The starting design was a nanobody of 118 residues, lying against the β-strands of its target, the type I-E CRISPR-associated protein Cas6/Cse3/CasE from Pseudomonadota. All structures and binding changes described here were computed, not measured.

Target sequence: MKEFSIKKPASIKGYPIHRMVAALTNGAPHLWRDNGDTLTIRTAAPLDAQGLVLPEVPAGELRLFSLRACVASKVRGRHIYPPRGDHAARQAWLGKQGLRHGFEVVAVHCTSDIARVSDQSGRNFTLDATDFTGVLKVTDATAFQAALRAGVGSTGKAFGFSLLSI

Starting design: QVQLQESGGGLVQAGGSLRLSCAASGTTISNYHNGWYRQAPGKEREFVATILRDGITIYADSVKGRFTISRDNAKNTVYLQMNSLKPEDTAVYYCAVIRVGGNSRFYWGQGTQVTVSS

Backbone model:
Amino acid sequence: MKEFSIKKPASIKGYPIHRMVAALTNGAPHLWRDNGDTLTIRTAAPLDAQGLVLPEVPAGELRLFSLRACVASKVRGRHIYPPRGDHAARQAWLGKQGLRHGFEVVAVHCTSDIARVSDQSGRNFTLDATDFTGVLKVTDATAFQAALRAGVGSTGKAFGFSLLSI
Amino acid sequence: QVQLQESGGGLVQAGGSLRLSCAASGTTISNYHNGWYRQAPGKEREFVATILRDGITIYADSVKGRFTISRDNAKNTVYLQMNSLKPEDTAVYYCAVIRVGGNSRFYWGQGTQVTVSS
Repeated sequence: MKEFSIKKPASIKGYPIHRMVAALTNGAPHLWRDNGDTLTIRTAAPLDAQGLVLPEVPAGELRLFSLRACVASKVRGRHIYPPRGDHAARQAWLGKQGLRHGFEVVAVHCTSDIARVSDQSGRNFTLDATDFTGVLKVTDATAFQAALRAGVGSTGKAFGFSLLSI
Repeated sequence: QVQLQESGGGLVQAGGSLRLSCAASGTTISNYHNGWYRQAPGKEREFVATILRDGITIYADSVKGRFTISRDNAKNTVYLQMNSLKPEDTAVYYCAVIRVGGNSRFYWGQGTQVTVSS
């Protein structure tokens, strides 16, 4: 599993990126994040670019992190989002993710917005888009490495969510 | 190559104030996230404050409202203003510079002692 940084025009956003990443990875599993003029892709697929092996982080170590996530709970097949502006609820969600994924949130800042996205058929819908930045402490190295590979949060991976950057 | 020198520690009475400084050389601090950590005897090193490259500040709950992190890019220096000091704030304070990019490597200073007497 490697992480790649690819240059892209800053004007390219949203759905075109989804198509670009799917083409670059030939449909293989991946996580991605739009950074503006670069695109981060995390995948086991071979890319025509230099990749960096994901770091192994021992338990007890501190790391700065960032994460764009769709903060949602799934109740009886429906996604439930925190009220807009409820940053405490979003931070609590991240704390629960940490329990599952072998990290403790030591400090965090978050902002939230609505992401408008389209699926393959051109259907438009919205996702909660929360940007987290902060400090984490690894509590379970095995679970944490699995989260770096699979992502944090299950919703919106195809739309550039769930890539935990450290 | 990166060298960090903390200063401004010392002995202070509870309720008092101190200003810590961290002068950096061998790099430009505005290209990094910067932070302060502390370690009391027999305890693990704990997070105090960070200032991100874009200027966003994050504080530990135990210091919110009392401590302020800032930086002066012209002086290549990070500050920690500590007000309303408590005996529980007694520790060695470490400056940290955190490399931006994929593998947030911490660079540490040597530390400065802060002792708060009751």

Residues are numbered sequentially along each chain, not by an antibody scheme. From the binder's framework, Tyr37 rested on target Leu62, Phe47 covered target Val106, Ala107 and Val135, and Glu44 formed a salt bridge with target Lys137. In CDR2, Leu52 met target Thr133, Ile56 met target His109, and Ile58 lay across target Ala107 and His109. His33 of CDR1 and Ile98 of CDR3 both leaned on target Leu64. Further along CDR3, Ser104 hydrogen-bonded to that leucine's backbone, and Phe106 sat against target Leu62 and Arg63.

Each trial made one swap in the binder and compared the result with the parent, the best design up to that point.

In the first trial, Ser104Val made predicted binding weaker. Valine lacks the hydroxyl that serine had offered to the backbone of target Leu64, which may account for the loss. The variant could not be placed reliably on the target, so its new contacts were unknown.

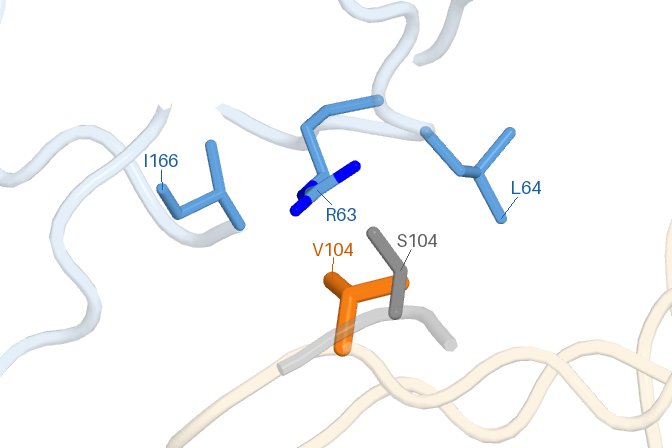
Ser104Val, with the old side chain in gray, the new one in orange, and target Arg63, Leu64 and Ile166 in blue. Throughout, dashed lines are the polar contacts of just the one model drawn; the text goes by what most predictions agree on, which may be fewer bonds.

Leu52His was predicted to make the nanobody a looser binder than the parent. Leucine had rested against target Thr133, whereas the histidine variant had no dependable binding position. A more polar ring may have been a poor substitute for that nonpolar contact.

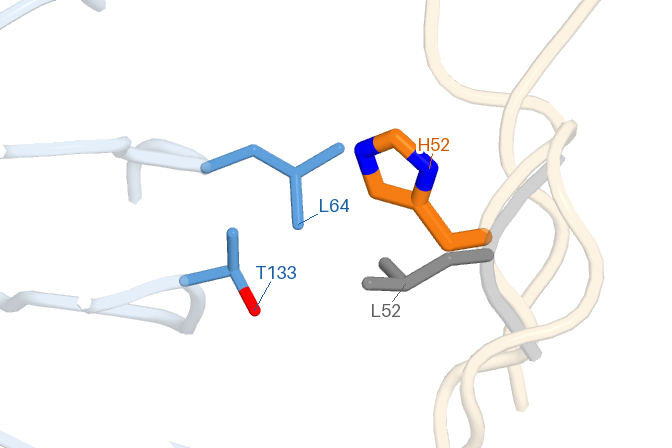
Leu52His, shown with target Leu64 and Thr133.

With Tyr59Leu in CDR2, computed binding stayed about level, and the parent was retained. Tyrosine had only grazed target Ala107, and leucine made no lasting contact, suggesting that little depended on this side chain.

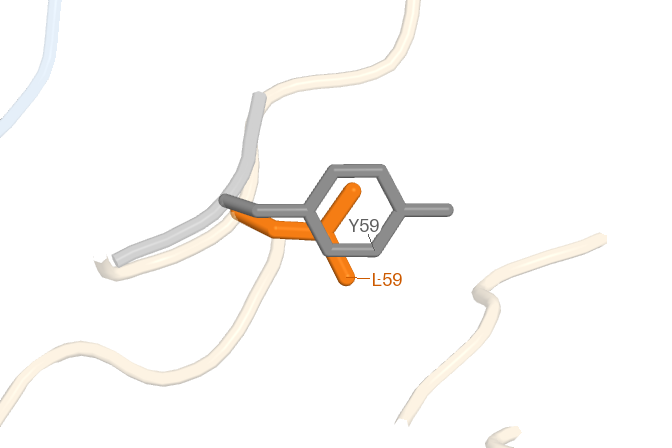
Tyr59Leu, with no target residue near enough to be drawn.

The Leu52Pro variant was assessed next, and its predicted binding was weaker than the parent's. No trustworthy arrangement of the complex emerged. Proline is shorter than leucine and restricts the backbone, so it may have given up the contact with target Thr133 or distorted CDR2.

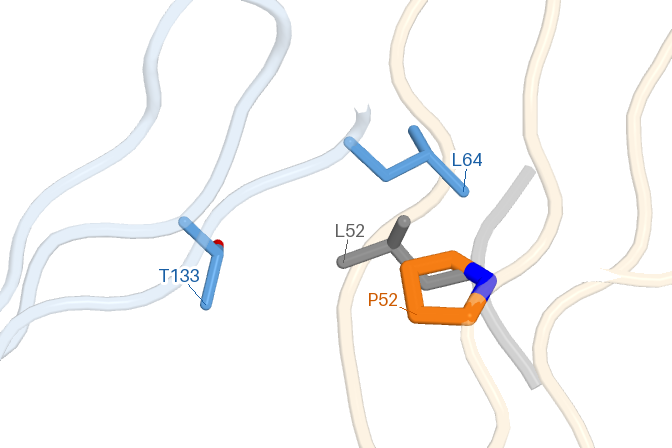
Leu52Pro, shown with target Leu64 and Thr133.

When Ile56Arg was introduced, the predicted verdict was no real change, and the swap was not kept. Arginine only brushed target His109 and Thr133, while binder Ile58 shifted its packing from His109 to Thr133. The lost and gained contacts may have roughly cancelled.

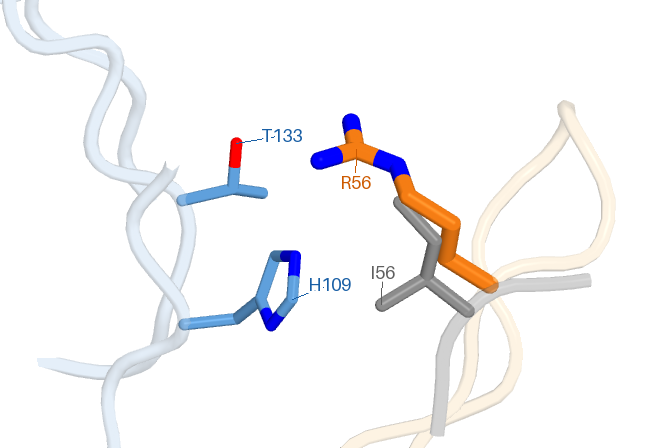
Ile56Arg, shown with target His109 and Thr133.

Ile56Ser, at the same position, lowered the predicted affinity. The variant's placement on the target was uncertain, but serine was plausibly too small to replace isoleucine against target His109.

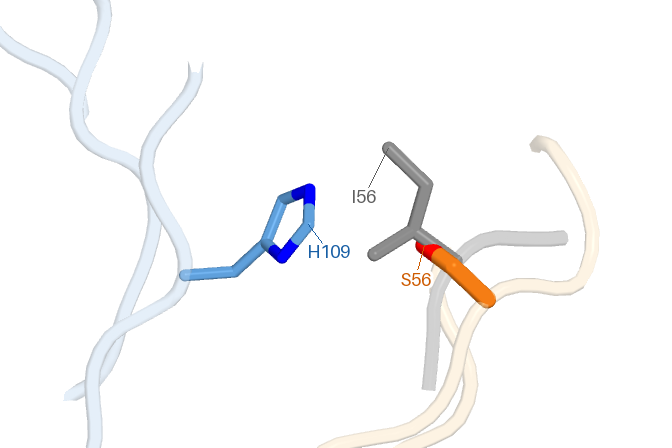
Ile56Ser, shown with target His109.

Ile98Thr made predicted binding far stronger, and this design became the parent. Both the old and the new CDR3 side chain lay against target Leu64. Threonine keeps isoleucine's branching next to the backbone while being smaller and more polar, but the contacts did not explain so large a gain.

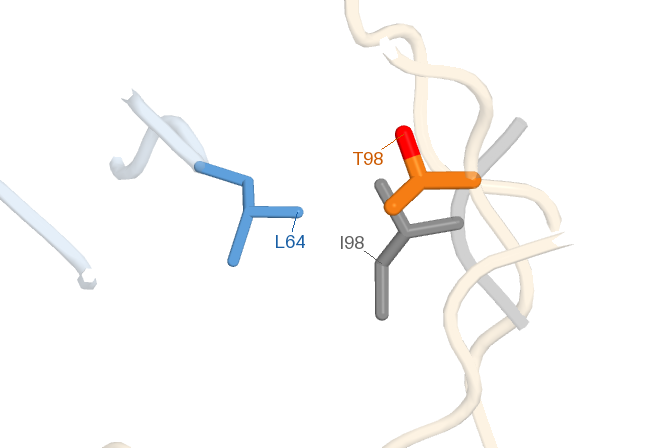
Ile98Thr, shown with target Leu64.

Ile56Tyr was predicted to give a far looser binder than this new parent. Tyrosine kept the packing against target His109 and added a hydrogen bond to it, yet binder Phe106 lost its contact with target Leu62. The bulky ring may have shifted how the whole nanobody sat, which is why a new hydrogen bond should be weighed against changes elsewhere.

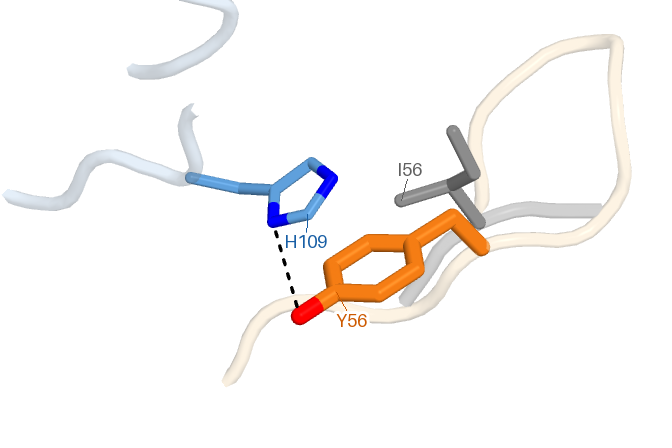
Ile56Tyr, shown with target His109.

With Asn103Val in CDR3, modelled binding held roughly steady, and the parent stayed. Asparagine had touched target Pro55, and valine touched the target's Leu52 instead, apparently trading one loop contact for another of similar worth.

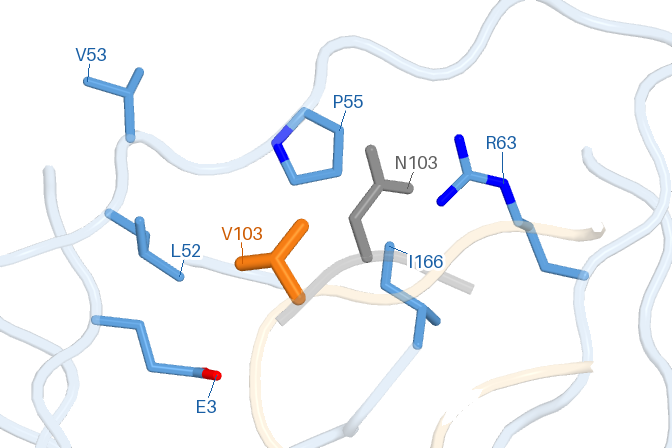
Asn103Val, shown with target Glu3, Leu52, Val53, Pro55, Arg63 and Ile166.

For the Phe106Tyr variant, predicted binding was far stronger than the parent's, and the swap was carried forward alongside Ile98Thr. The ring stayed against target Arg63 and no longer rested on Leu62, while the residue gained a hydrogen bond to the backbone of target Leu64. Elsewhere in CDR3, Val100 came into contact with target Ile166, and the backbone of Gly102 hydrogen-bonded to target Glu3. The added hydroxyl may have anchored the loop in a way that helped its other residues engage.

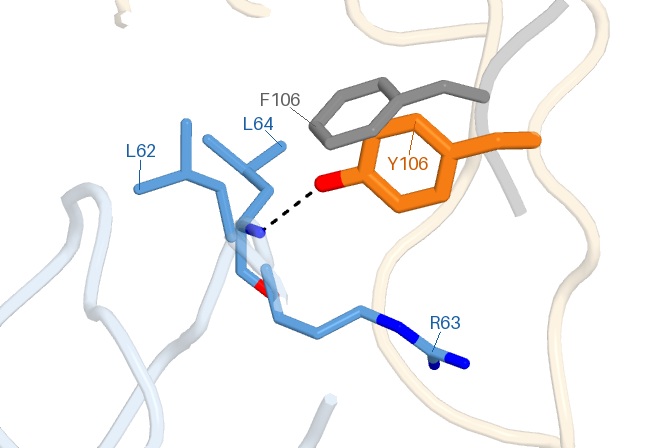
Phe106Tyr, shown with target Leu62, Arg63 and Leu64.

Introducing Tyr106Val impaired predicted binding. Both the packing against target Arg63 and the hydrogen bond to Leu64 disappeared, with no persistent contact in their place. Valine was probably too short to reach the strand.

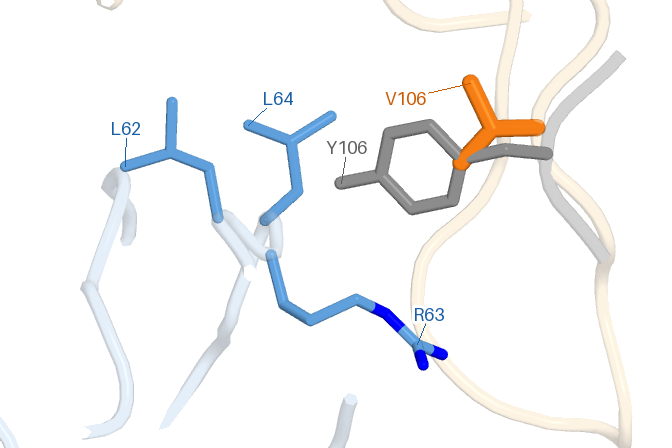
Tyr106Val, shown with target Leu62, Arg63 and Leu64.

Ile56Ser was then tried on the current parent, and computed affinity again fell. This time the model showed serine making no stable contact where isoleucine had met target His109, supporting the idea that this position needed some reach.

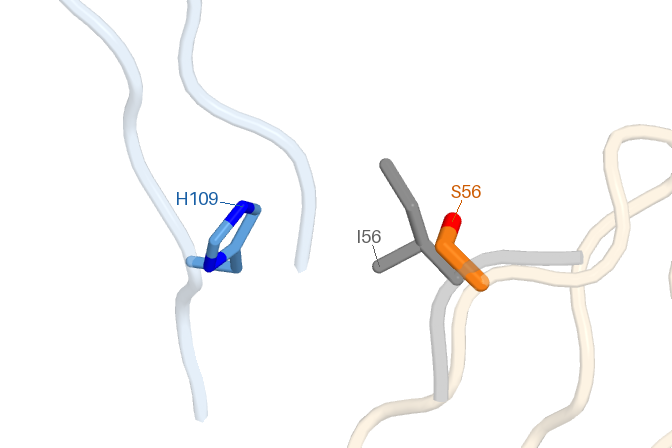
Ile56Ser, shown with target His109.

Ile58Leu made predicted binding little different and was not adopted. Leucine preserved the contacts with target Ala107 and His109 and added Val108. The two equally sized nonpolar side chains seemed to serve about equally well, despite the extra neighbor.

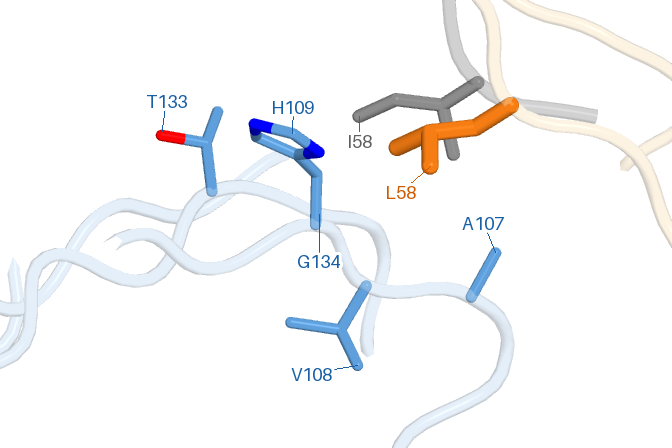
Ile58Leu, shown with target Ala107, Val108, His109, Thr133 and Gly134.

Val100Ile was predicted to make the nanobody a tighter binder, and the variant became the parent. Like valine, isoleucine nestled among target Leu64, Phe65, Ser66, Ser165 and Ile166. Since the partners were unchanged, its extra carbon may simply have filled this partly hydrophobic patch more snugly.

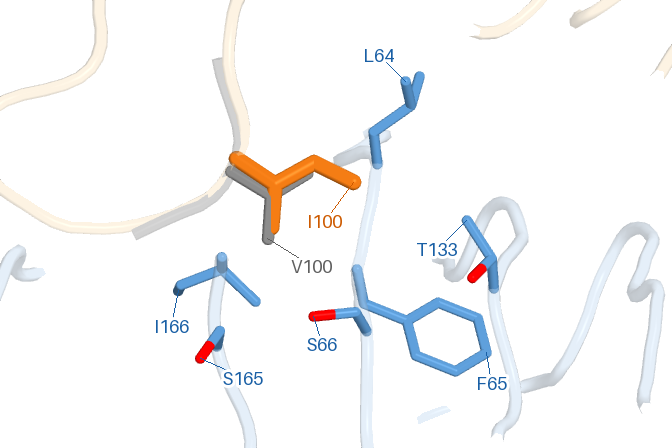
Val100Ile, shown with target Leu64, Phe65, Ser66, Thr133, Ser165 and Ile166.

When Leu52Pro was made in this parent, expected binding went down. Proline did not maintain leucine's contact with target Thr133, and binder Ile100 lost touch with target Ser165. Binder Thr50 gained a contact with target Leu64, but apparently that did not compensate.

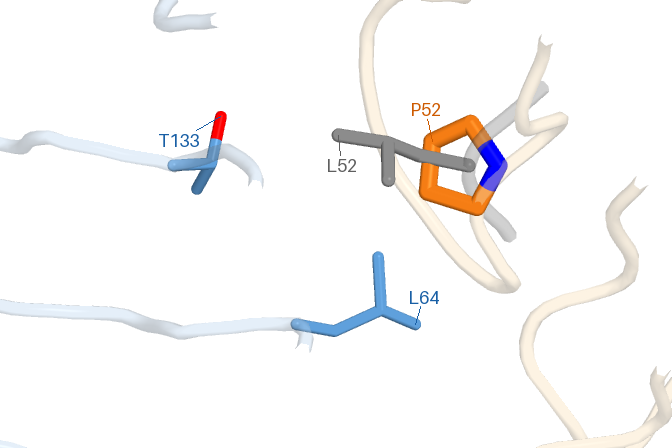
Leu52Pro, shown with target Leu64 and Thr133.

The Leu52Phe variant had predicted binding on par with the parent's, so leucine remained. Phenylalanine kept target Thr133 and also reached Leu64 and Gly134, while binder Thr50 met target Leu64 and binder Ile58 met target Gly134. There seemed to be room for a larger hydrophobic group, though the contacts did not explain why it brought no benefit.

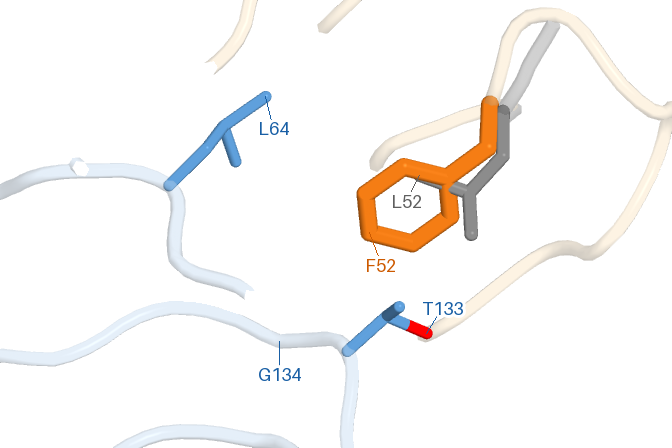
Leu52Phe, shown with target Leu64, Thr133 and Gly134.

With Tyr106Arg introduced, the computed verdict was essentially no change, and tyrosine was kept. Arginine replaced tyrosine's contacts with a salt bridge to target Glu61 and a hydrogen bond to the backbone of target Leu62. It also brought its positive charge close to target Arg63, and binder Ile100 lost contact with target Ser66. Those costs may have offset the new attractions.

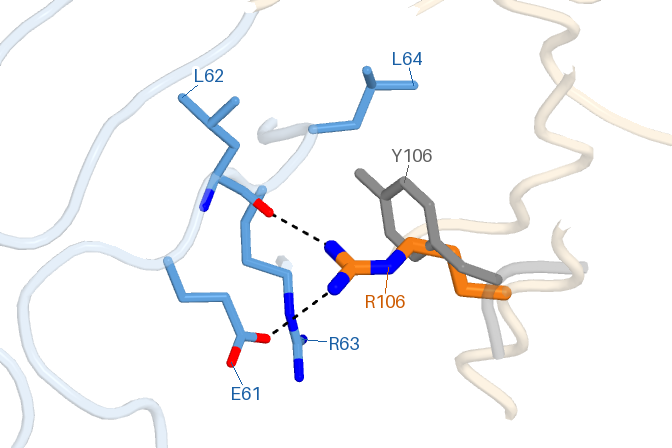
Tyr106Arg, shown with target Glu61, Leu62, Arg63 and Leu64.

The best design overall combined Ile98Thr, Val100Ile and Phe106Tyr. It was predicted to bind far better than the starting design, and its interface was modelled with confidence.

Final design: QVQLQESGGGLVQAGGSLRLSCAASGTTISNYHNGWYRQAPGKEREFVATILRDGITIYADSVKGRFTISRDNAKNTVYLQMNSLKPEDTAVYYCAVTRIGGNSRYYWGQGTQVTVSS

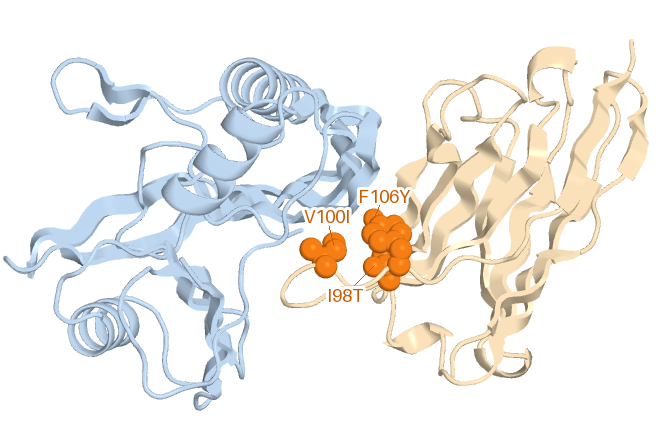
The whole final complex, with the target in pale blue, the binder in pale orange, and the side chains changed by Ile98Thr, Val100Ile and Phe106Tyr as orange spheres.

Against this target, the predictions favored a binder that covered the exposed strands and hydrogen-bonded to the target's backbone. In CDR3, that meant threonine over isoleucine at 98, isoleucine at 100 to fill the patch around target Phe65 and Ile166, and a long side chain able to hydrogen-bond at 106, where tyrosine and arginine fared similarly. The backbones of binder Gly101 and Gly102 supplied hydrogen bonds to target Ile166 and Glu3, respectively.

In CDR2, they favored a sizeable hydrophobic residue at 52, leucine or phenylalanine, facing target Thr133. Near target His109, isoleucine or arginine served at 56, and isoleucine or leucine at 58. Binder His33, Tyr37 and Phe47 provided ring packing and Glu44 a salt bridge in both the starting and final designs, although none was varied. The swaps at binder positions 59 and 103 mattered little.

The predictions argued against proline or histidine at binder position 52, serine or tyrosine at 56, valine at 106 and, at least in the starting design, valine at 104. Touching more of the target was no guarantee of better predicted binding.